Minibinder variants against a bacterial FeoA-like protein

The target was a bacterial ferrous iron transporter FeoA-like domain-containing protein.

Target sequence: MLSQKAEEILELLWVTTQEEPGQTVELKNEEYSPESPEIEELSKLGFVKYEGKNLVLQGEGLKEAESVVRRHRLAERLMIDVFDIREGFMEENACRFEHLLREEVEENVCTLLGHPRECPHGKPIPIGPCCKRTTYEVKSAVLSLCELSPGHRGRVAYLRTGNSQRLQKLLTLGILPGVEVEMLQRFPSFVFRIGHSQMAVDREMAEGIHIRRQLVNREERS

Starting binder: MTLAERRRQFVDLSTEMFVKTRGVTPAEARASAERIFDLLIPGASPEHQDRVIESLREAVRRNQ

Structure prediction before any mutation:
């Protein structure tokens, strides 16, 4: 596991060399000296090297830096969309949330947020394995709650609501990825059950709830 | 600290945030916070769990 400062260096290198025309990073201040523990850490792992005065990504470092940027930008979305944390505070604390987002947790967060393509600053979020799977599955296996017939069941696959307030309302109602839903009614409003609770939403809200339909082996209910 | 204690701290802090920001009852906020914890936190290392809890504590403090 990389130190926080080592990950910050990887993020800087990714942004500078992969997303901006600058192409190189020269580390000149006290915090990023060539002899710092962070640089030695990355060099021992083979993630970075010096080409003259410039620090560059090498080997698996490119992939690791991409992963760091993805986790950072997902963390920013999580802080705003789920916790309503303000922009100024977000930059100071995104790194702390970033370390939370490893492996399964990262995929759970990405799915919860609806596989977002951009961070709150408009920067691209690198695609992860869960995003690729959703792209292939969405066309054939996932439908909106609006399209689930009364009497049918499914599990929430992801939420895509168009704004943070709707997402936060759905989360407050207990509507999260993995939750099982039974459709009860589509008119005059969309009524469904989660556990023992019935709830109703309007069409706009229902359109943002994406359901993976449960396979029906028998016609036992209507 | 145990996972159960971390859960309690995360849920308490998130509940406070959600009541303030979403205008919901404490019971609704707590239920949401519990589900979010269960989705996000148990898969992370104890060190990472503690870091997130500290960020939430700071966020709550700033929103006072």
């Amino acid at each position: 596991m990389l130190s926080q400062k080592a990950e910050e260096i990887l993020e800087l290198l990714w942004v500078t060399t992969q997303e901006e025309p600058g192409q190189t990073v020269e580390l000149k201040n006290e915090e990023y000296s060539p002899e710092s523990p962070e640089i030695e850490e990355l060099s021992k792992l083979g993630f970075v090297k010096y080409e003259g005065k410039n620090l560059v990504l090498q080997g698996e470092g490119l992939k690791e830096a991409e992963s760091v940027v993805r986790r950072h930008r997902l963390a920013e979305r999580l802080m705003i969309d789920v916790f309503d944390i303000r922009e100024g505070f977000m930059e100071e604390n995104a790194c702390r949330f970033e370390h939370l987002l490893r492996e399964e947790v990262e995929e759970n967060v990405c799915t919860l947020l609806g596989h977002p393509r951009e961070c709150p600053h408009g920067k691209p979020i690198p695609i992860g394995p869960c995003c690729k799977r959703t792209t292939y599955e969405v066309k054939s296996a996932v439908l909106s709650l609006c399209e689930l017939s009364p009497g049918h069941r499914g599990r929430v696959a992801y939420l895509r609501t168009g704004n943070s307030q709707r997402l936060q309302k759905l989360l407050t109602l207990g509507i999260l990825p993995g939750v099982e839903v039974e459709m009860l009614q589509r008119f005059p409003s969309f009524v469904f059950r989660i556990g023992h609770s019935q709830m109703a939403v309007d069409r706009e809200m229902a359109e943002g709830i994406h359901i993976r339909r449960q396979l029906v082996n028998r016609e036992e209910r209507s | 600290m145990t996972l159960a204690e971390r859960r309690r701290q995360f849920v308490d802090l998130s509940t406070e945030m959600f009541v303030k920001t979403r205008g919901v009852t404490p019971a609704e906020a707590r239920a949401s916070a519990e589900r979010i914890f269960d989705l996000l936190i148990p898969g992370a290392s104890p060190e990472h769990q503690d870091r997130v809890i500290e960020s939430l504590r700071e966020a709550v403090r700033r929103n006072q």

All structures and mutation effects described here were predicted by computation, and none was measured.

1. The first step made Met17Leu in binder helix 1, where methionine grazed target Phe83. Predicted binding was about level with the reference, the best design so far and here the starting binder. Leucine packed on Phe83, but contacts elsewhere with target Gln168 and Phe89 were lost, perhaps offsetting this. The mutation was not kept.

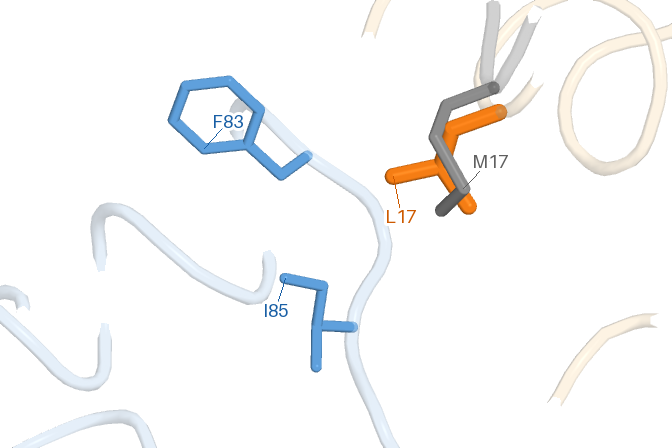
Met17Leu beside target Phe83 and Ile85, with the old side chain gray, the new one orange and target residues blue. Each close-up shows one of several predicted models, with close polar atoms joined by dashes; some don't hold up in repeat predictions, and the text doesn't count them.

2. Gly43Pro changed a binder loop residue that only brushed target Val105. With proline introduced, the modelled interaction strengthened greatly, and this became the reference. Pro43 packed against Val105, and binder Leu40 traded target Leu78 for Leu112. The ring probably supplied a nonpolar surface while stiffening the loop.

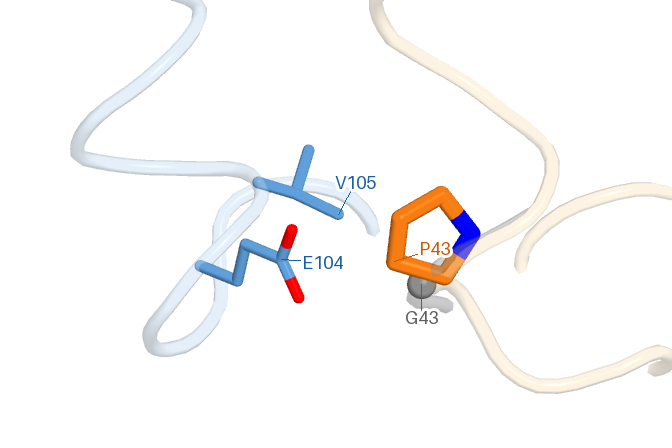
Gly43Pro with target Glu104 and Val105.

3. Arg22Val/Arg51Tyr/Arg62Lys replaced three binder arginines. Arg22 had hydrogen-bonded to the target's Val82 backbone and Thr172 and lain against Gln168. Arg51 had contacted target Arg96 and His99, and Arg62 target Phe89 and Glu92. The binding prediction was a large loss, and the reference stood. The variant could not be placed reliably. Lost polar contacts may explain this, but no single mutation could be blamed.

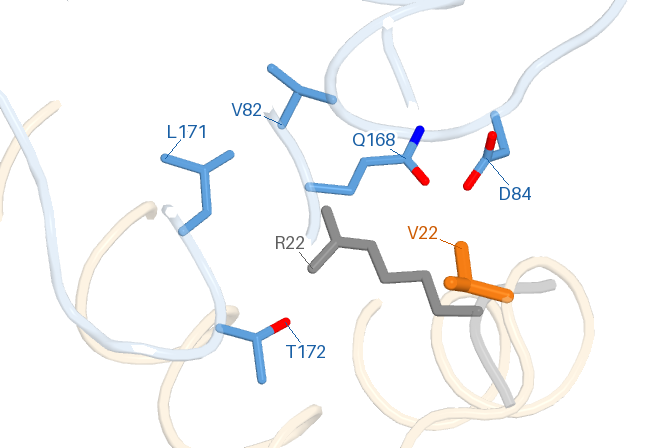
Arg22Val laid onto the reference pose, near target Val82, Gln168 and Thr172.

4. Ala4Gln/Arg22Gln/Glu28Gln changed binder Arg22 again, along with Ala4, which had no lasting target contact, and Glu28, which skimmed target Thr172. Computed affinity fell sharply against the reference, and the set was dropped. No dependable pose emerged. Glutamine lacks arginine's reach and charge, though the other mutations may also have contributed.

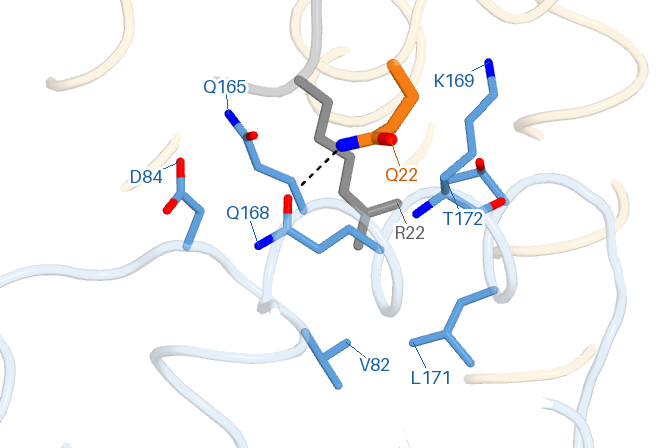
Arg22Gln among target Val82, Asp84, Gln168 and Thr172.

5. Glu58Arg reversed a charge in binder helix 3, where glutamate sat near the likewise negative target Glu92. It worsened predicted binding and was set aside. Arg58 packed against target Arg96, and binder Glu54 lost its contact there. The mutation seemed to exchange one repulsion for another.

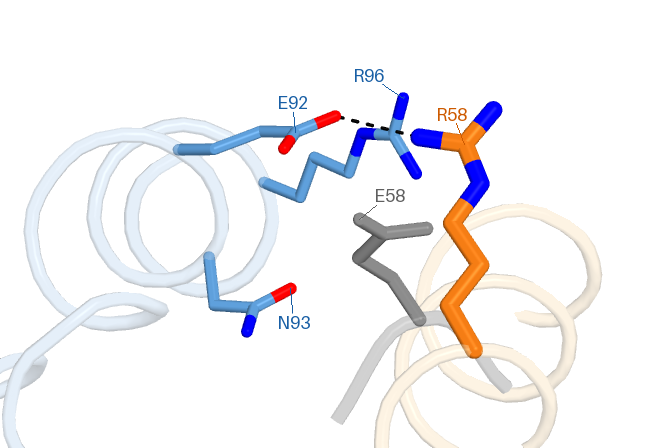
Glu58Arg with target Glu92, Asn93 and Arg96.

6. Ile36Ser altered a residue in binder helix 2 that rested on target Val82. Modelled target engagement was greatly reduced relative to the reference, which stayed in place. The bound arrangement was uncertain. A small polar serine probably could not supply the hydrophobic bulk needed at the interface or between the binder's own helices.

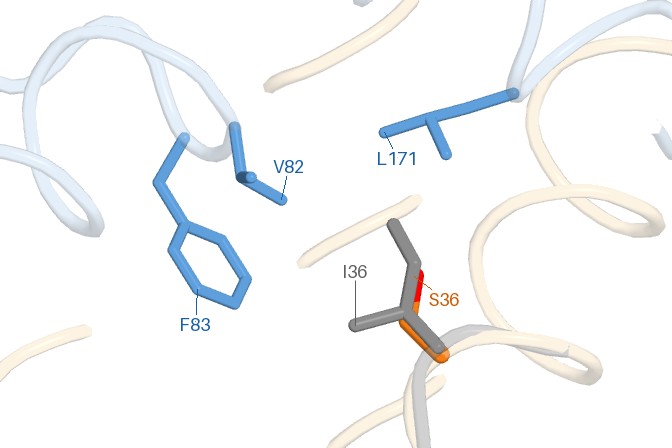
Ile36Ser laid onto the reference pose, near target Val82, Phe83 and Leu171.

7. Ala44Met enlarged a binder loop residue in faint contact with target Leu100 and Val105. Predicted binding went down, so alanine stayed. Methionine packed on Val105, but binder Ile41 parted from target Leu100, and binder His48 shifted from target His99 to Leu100. The extra bulk apparently displaced its neighbors.

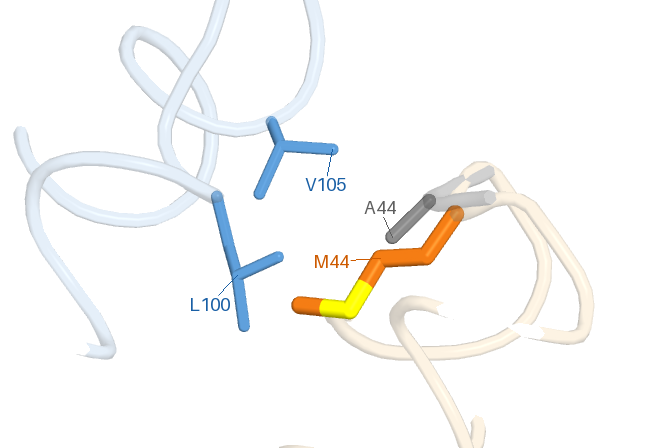
Ala44Met with target Leu100 and Val105.

8. Ser32Leu/Leu39Trp/Pro43Met spanned binder helix 2 and the loop. Ser32 had lightly touched target Leu171 and Thr172, and Pro43 had rested on target Val105. Leu39 had packed on target Leu112 and Leu176, its backbone hydrogen-bonding to Asn108. With these mutations, the computed interaction weakened greatly, and none was kept. No trustworthy pose remained. Crowding or a looser loop was plausible, but the effects could not be separated.

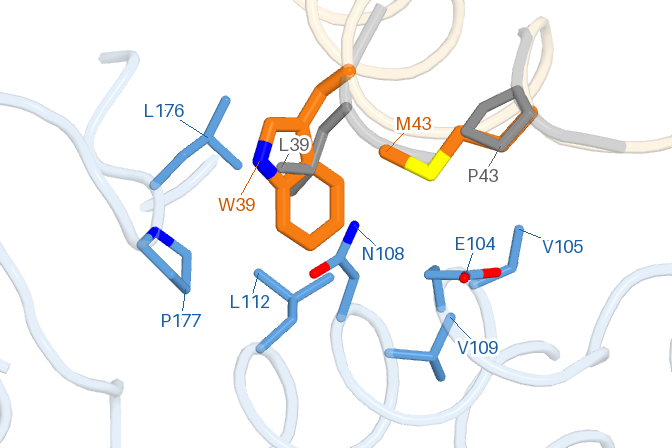
Leu39Trp/Pro43Met with target Val105, Asn108, Leu112 and Leu176.

9. Met17Glu/Glu28Gly/Ile36Val came next. In the binder, Met17 had grazed target Phe83 and Asp84, Glu28 had skimmed target Thr172, and Ile36 had leaned on target Val82. The predicted result was a large loss of binding, leaving the reference unchanged. Without a reliable pose, the cause stayed open: charge near a hydrophobic patch, a helix-weakening glycine and reduced packing were all candidates.

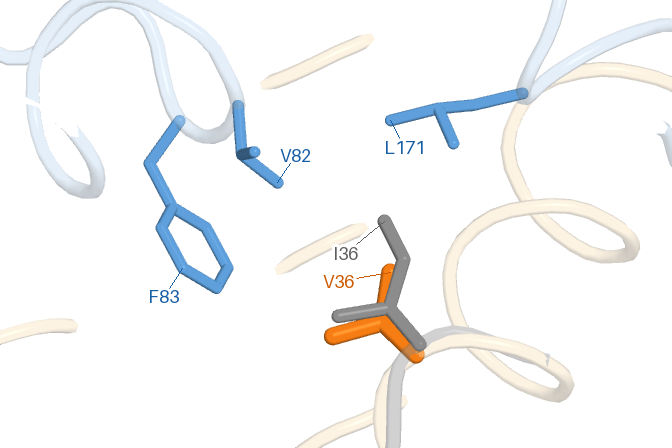
Ile36Val laid onto the reference pose, beside target Val82, Phe83 and Leu171.

10. Glu28Arg changed only the binder glutamate at the edge of target Thr172. Expected affinity decreased steeply from the reference, and glutamate was retained. The complex had no well-defined pose. So faint a contact did not explain the loss; the acidic charge may have helped stabilize the arginine-rich binder itself.

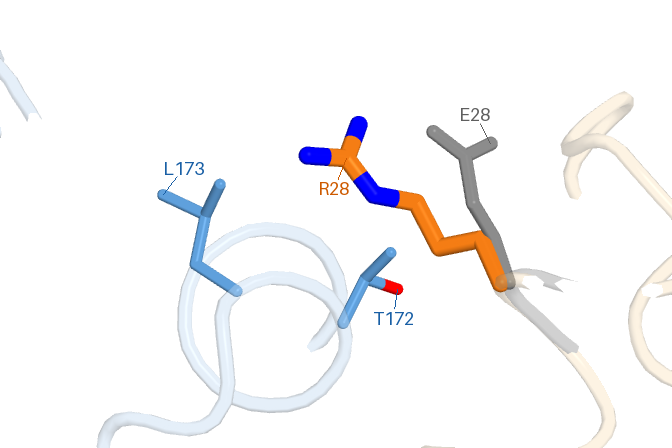
Glu28Arg laid onto the reference pose, near target Thr172 and Leu173.

11. Leu39Gln put an amide where the binder's leucine had met target Leu112 and Leu176. It made predicted binding far worse and was discarded. The binder's placement became uncertain. Since glutamine is close to leucine in size, its polarity was the likely mismatch with this hydrophobic patch.

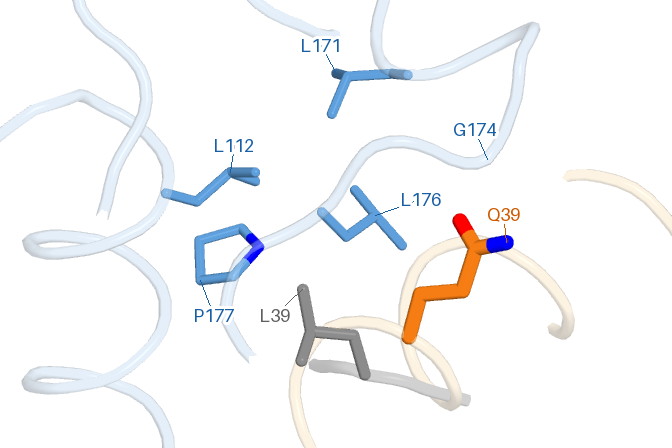
Leu39Gln with target Leu112, Leu176 and Pro177.

12. Leu39Tyr placed an aromatic ring at the same binder position, beside target Leu112 and Leu176. Modelled engagement improved greatly, making this the reference. Tyr39 kept its backbone hydrogen bond to target Asn108, bonded to that residue's backbone as well, and packed on target Asn108, Leu112 and Pro177. Tyrosine probably suited the site by pairing a broad nonpolar face with a polar tip.

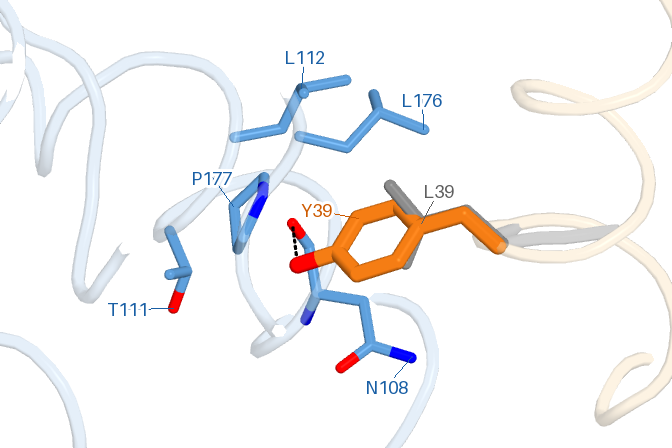
Leu39Tyr with target Asn108, Leu112 and Pro177.

13. Met17Leu/Thr21His/His48Asp changed binder residues that lay against target Phe83, Asp84 and His99, respectively; His48 also hydrogen-bonded to the His99 backbone. Predicted binding went up, and all three entered the reference. His21 added a hydrogen bond to Asp84, Leu17 only brushed Phe83, and Asp48 stayed against His99 without the backbone bond. Binder Ile36 also lost its packing on target Val82. The His21 bond may have outweighed the losses, but no variant isolated it.

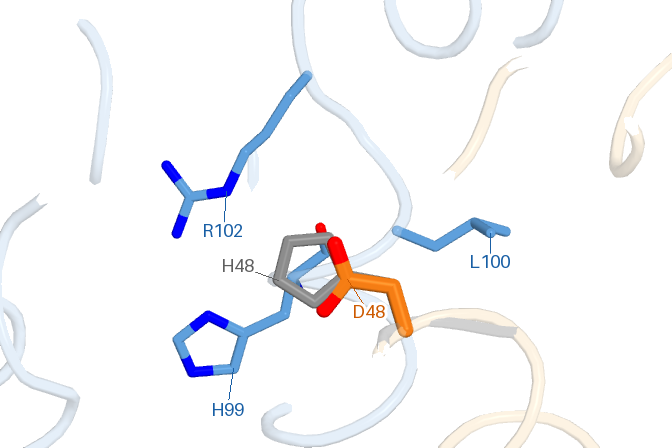
His48Asp with target His99, Leu100 and Arg102.

14. Arg22His shortened the binder side chain that spanned target Val82, Gln168 and Thr172. Once histidine was introduced, the computed interaction weakened, so arginine stayed. His22 held the Val82 and Gln168 contacts but lost the Thr172 hydrogen bond, and binder Ser32 switched from target Leu171 to Gln168. Arginine's reach appeared to matter, consistent with steps 3 and 4.

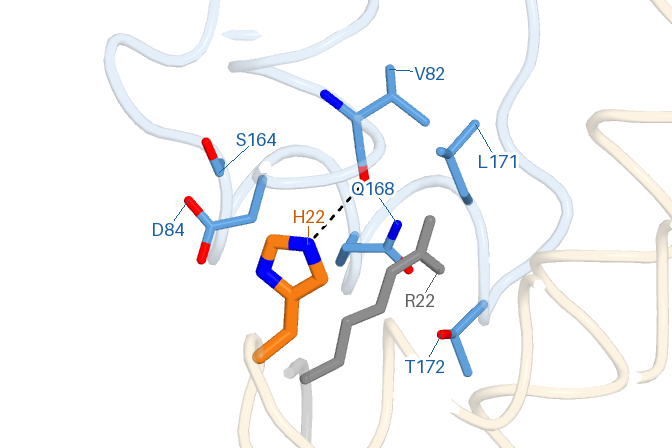
Arg22His with target Val82, Gln168 and Thr172.

15. Pro43His replaced the binder's loop proline, by then packed on target Glu104 and Val105. The binding prediction was a loss, and proline was kept. Histidine hydrogen-bonded to Glu104 but left Val105. That bond presumably did not repay the lost nonpolar contact and rigidity.

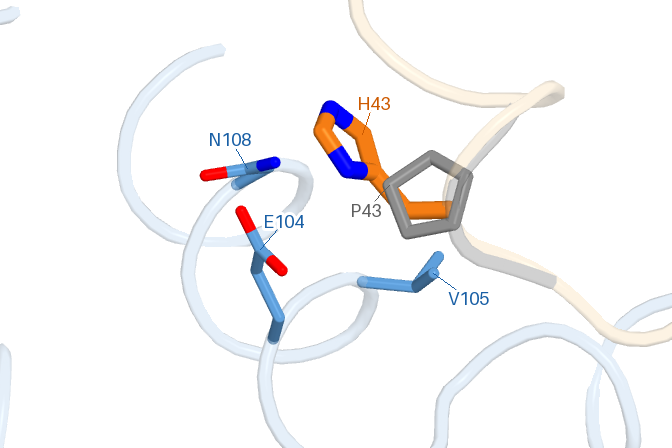
Pro43His with target Glu104, Val105 and Asn108.

16. Arg35Ile changed a residue in binder helix 2 that lay across target Gly174 and Leu176. Predicted affinity decreased greatly, and the reference stood. Isoleucine kept only Leu176. Despite new contacts nearby, hydrogen bonds from binder Arg22 to target Thr172 and binder Ser32 to target Leu171 disappeared. The shorter, branched side chain may have reseated the helix.

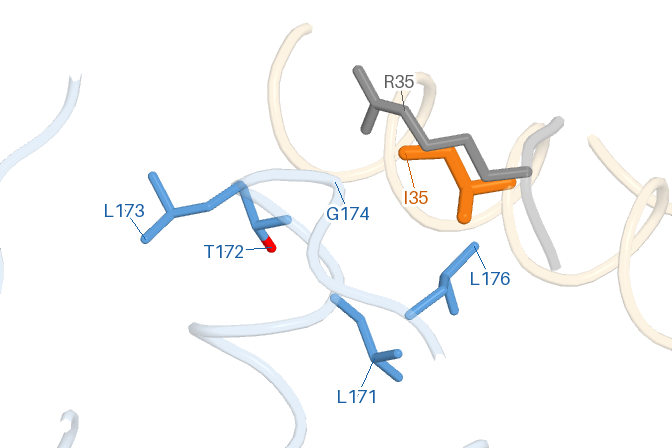
Arg35Ile with target Leu171, Thr172, Gly174 and Leu176.

The best design was the step 13 variant, carrying Met17Leu/Thr21His/Leu39Tyr/Gly43Pro/His48Asp. It was predicted to bind far better than the start, with a confidently modelled interface.

Final binder: MTLAERRRQFVDLSTELFVKHRGVTPAEARASAERIFDYLIPPASPEDQDRVIESLREAVRRNQ

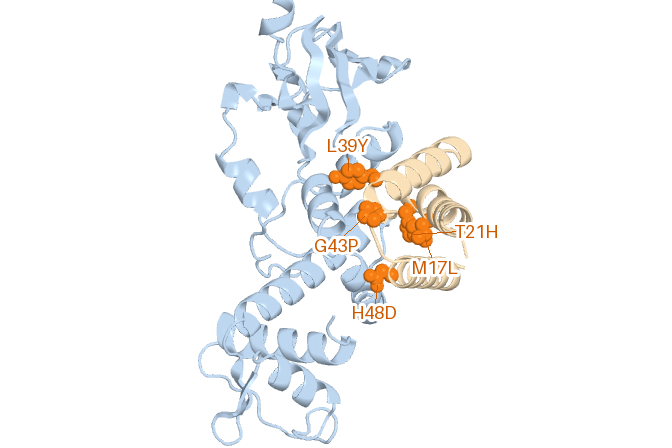
The final complex, with the target pale blue, the binder pale orange and side chains that differ from the start as orange spheres.

The predictions most clearly favored a binder with tyrosine at 39, against target Asn108, Leu112 and Pro177, and proline at 43, against target Val105. They also favored long arginines at binder positions 22 and 35, hydrophobic bulk at 36, a small residue at 44, and glutamate over arginine at 28 and 58. Binder Leu17, His21 and Asp48 were supported only as a set. Other hydrophobic contacts persisted but were never varied: binder Phe10, Phe18 and Leu56 on target Phe83, and binder Val52 on target Phe97 and Leu100. The predictions disfavored serine at 36, glutamine at 39, and mutations such as Ala44Met or Pro43His that gained a loop contact at the expense of existing packing.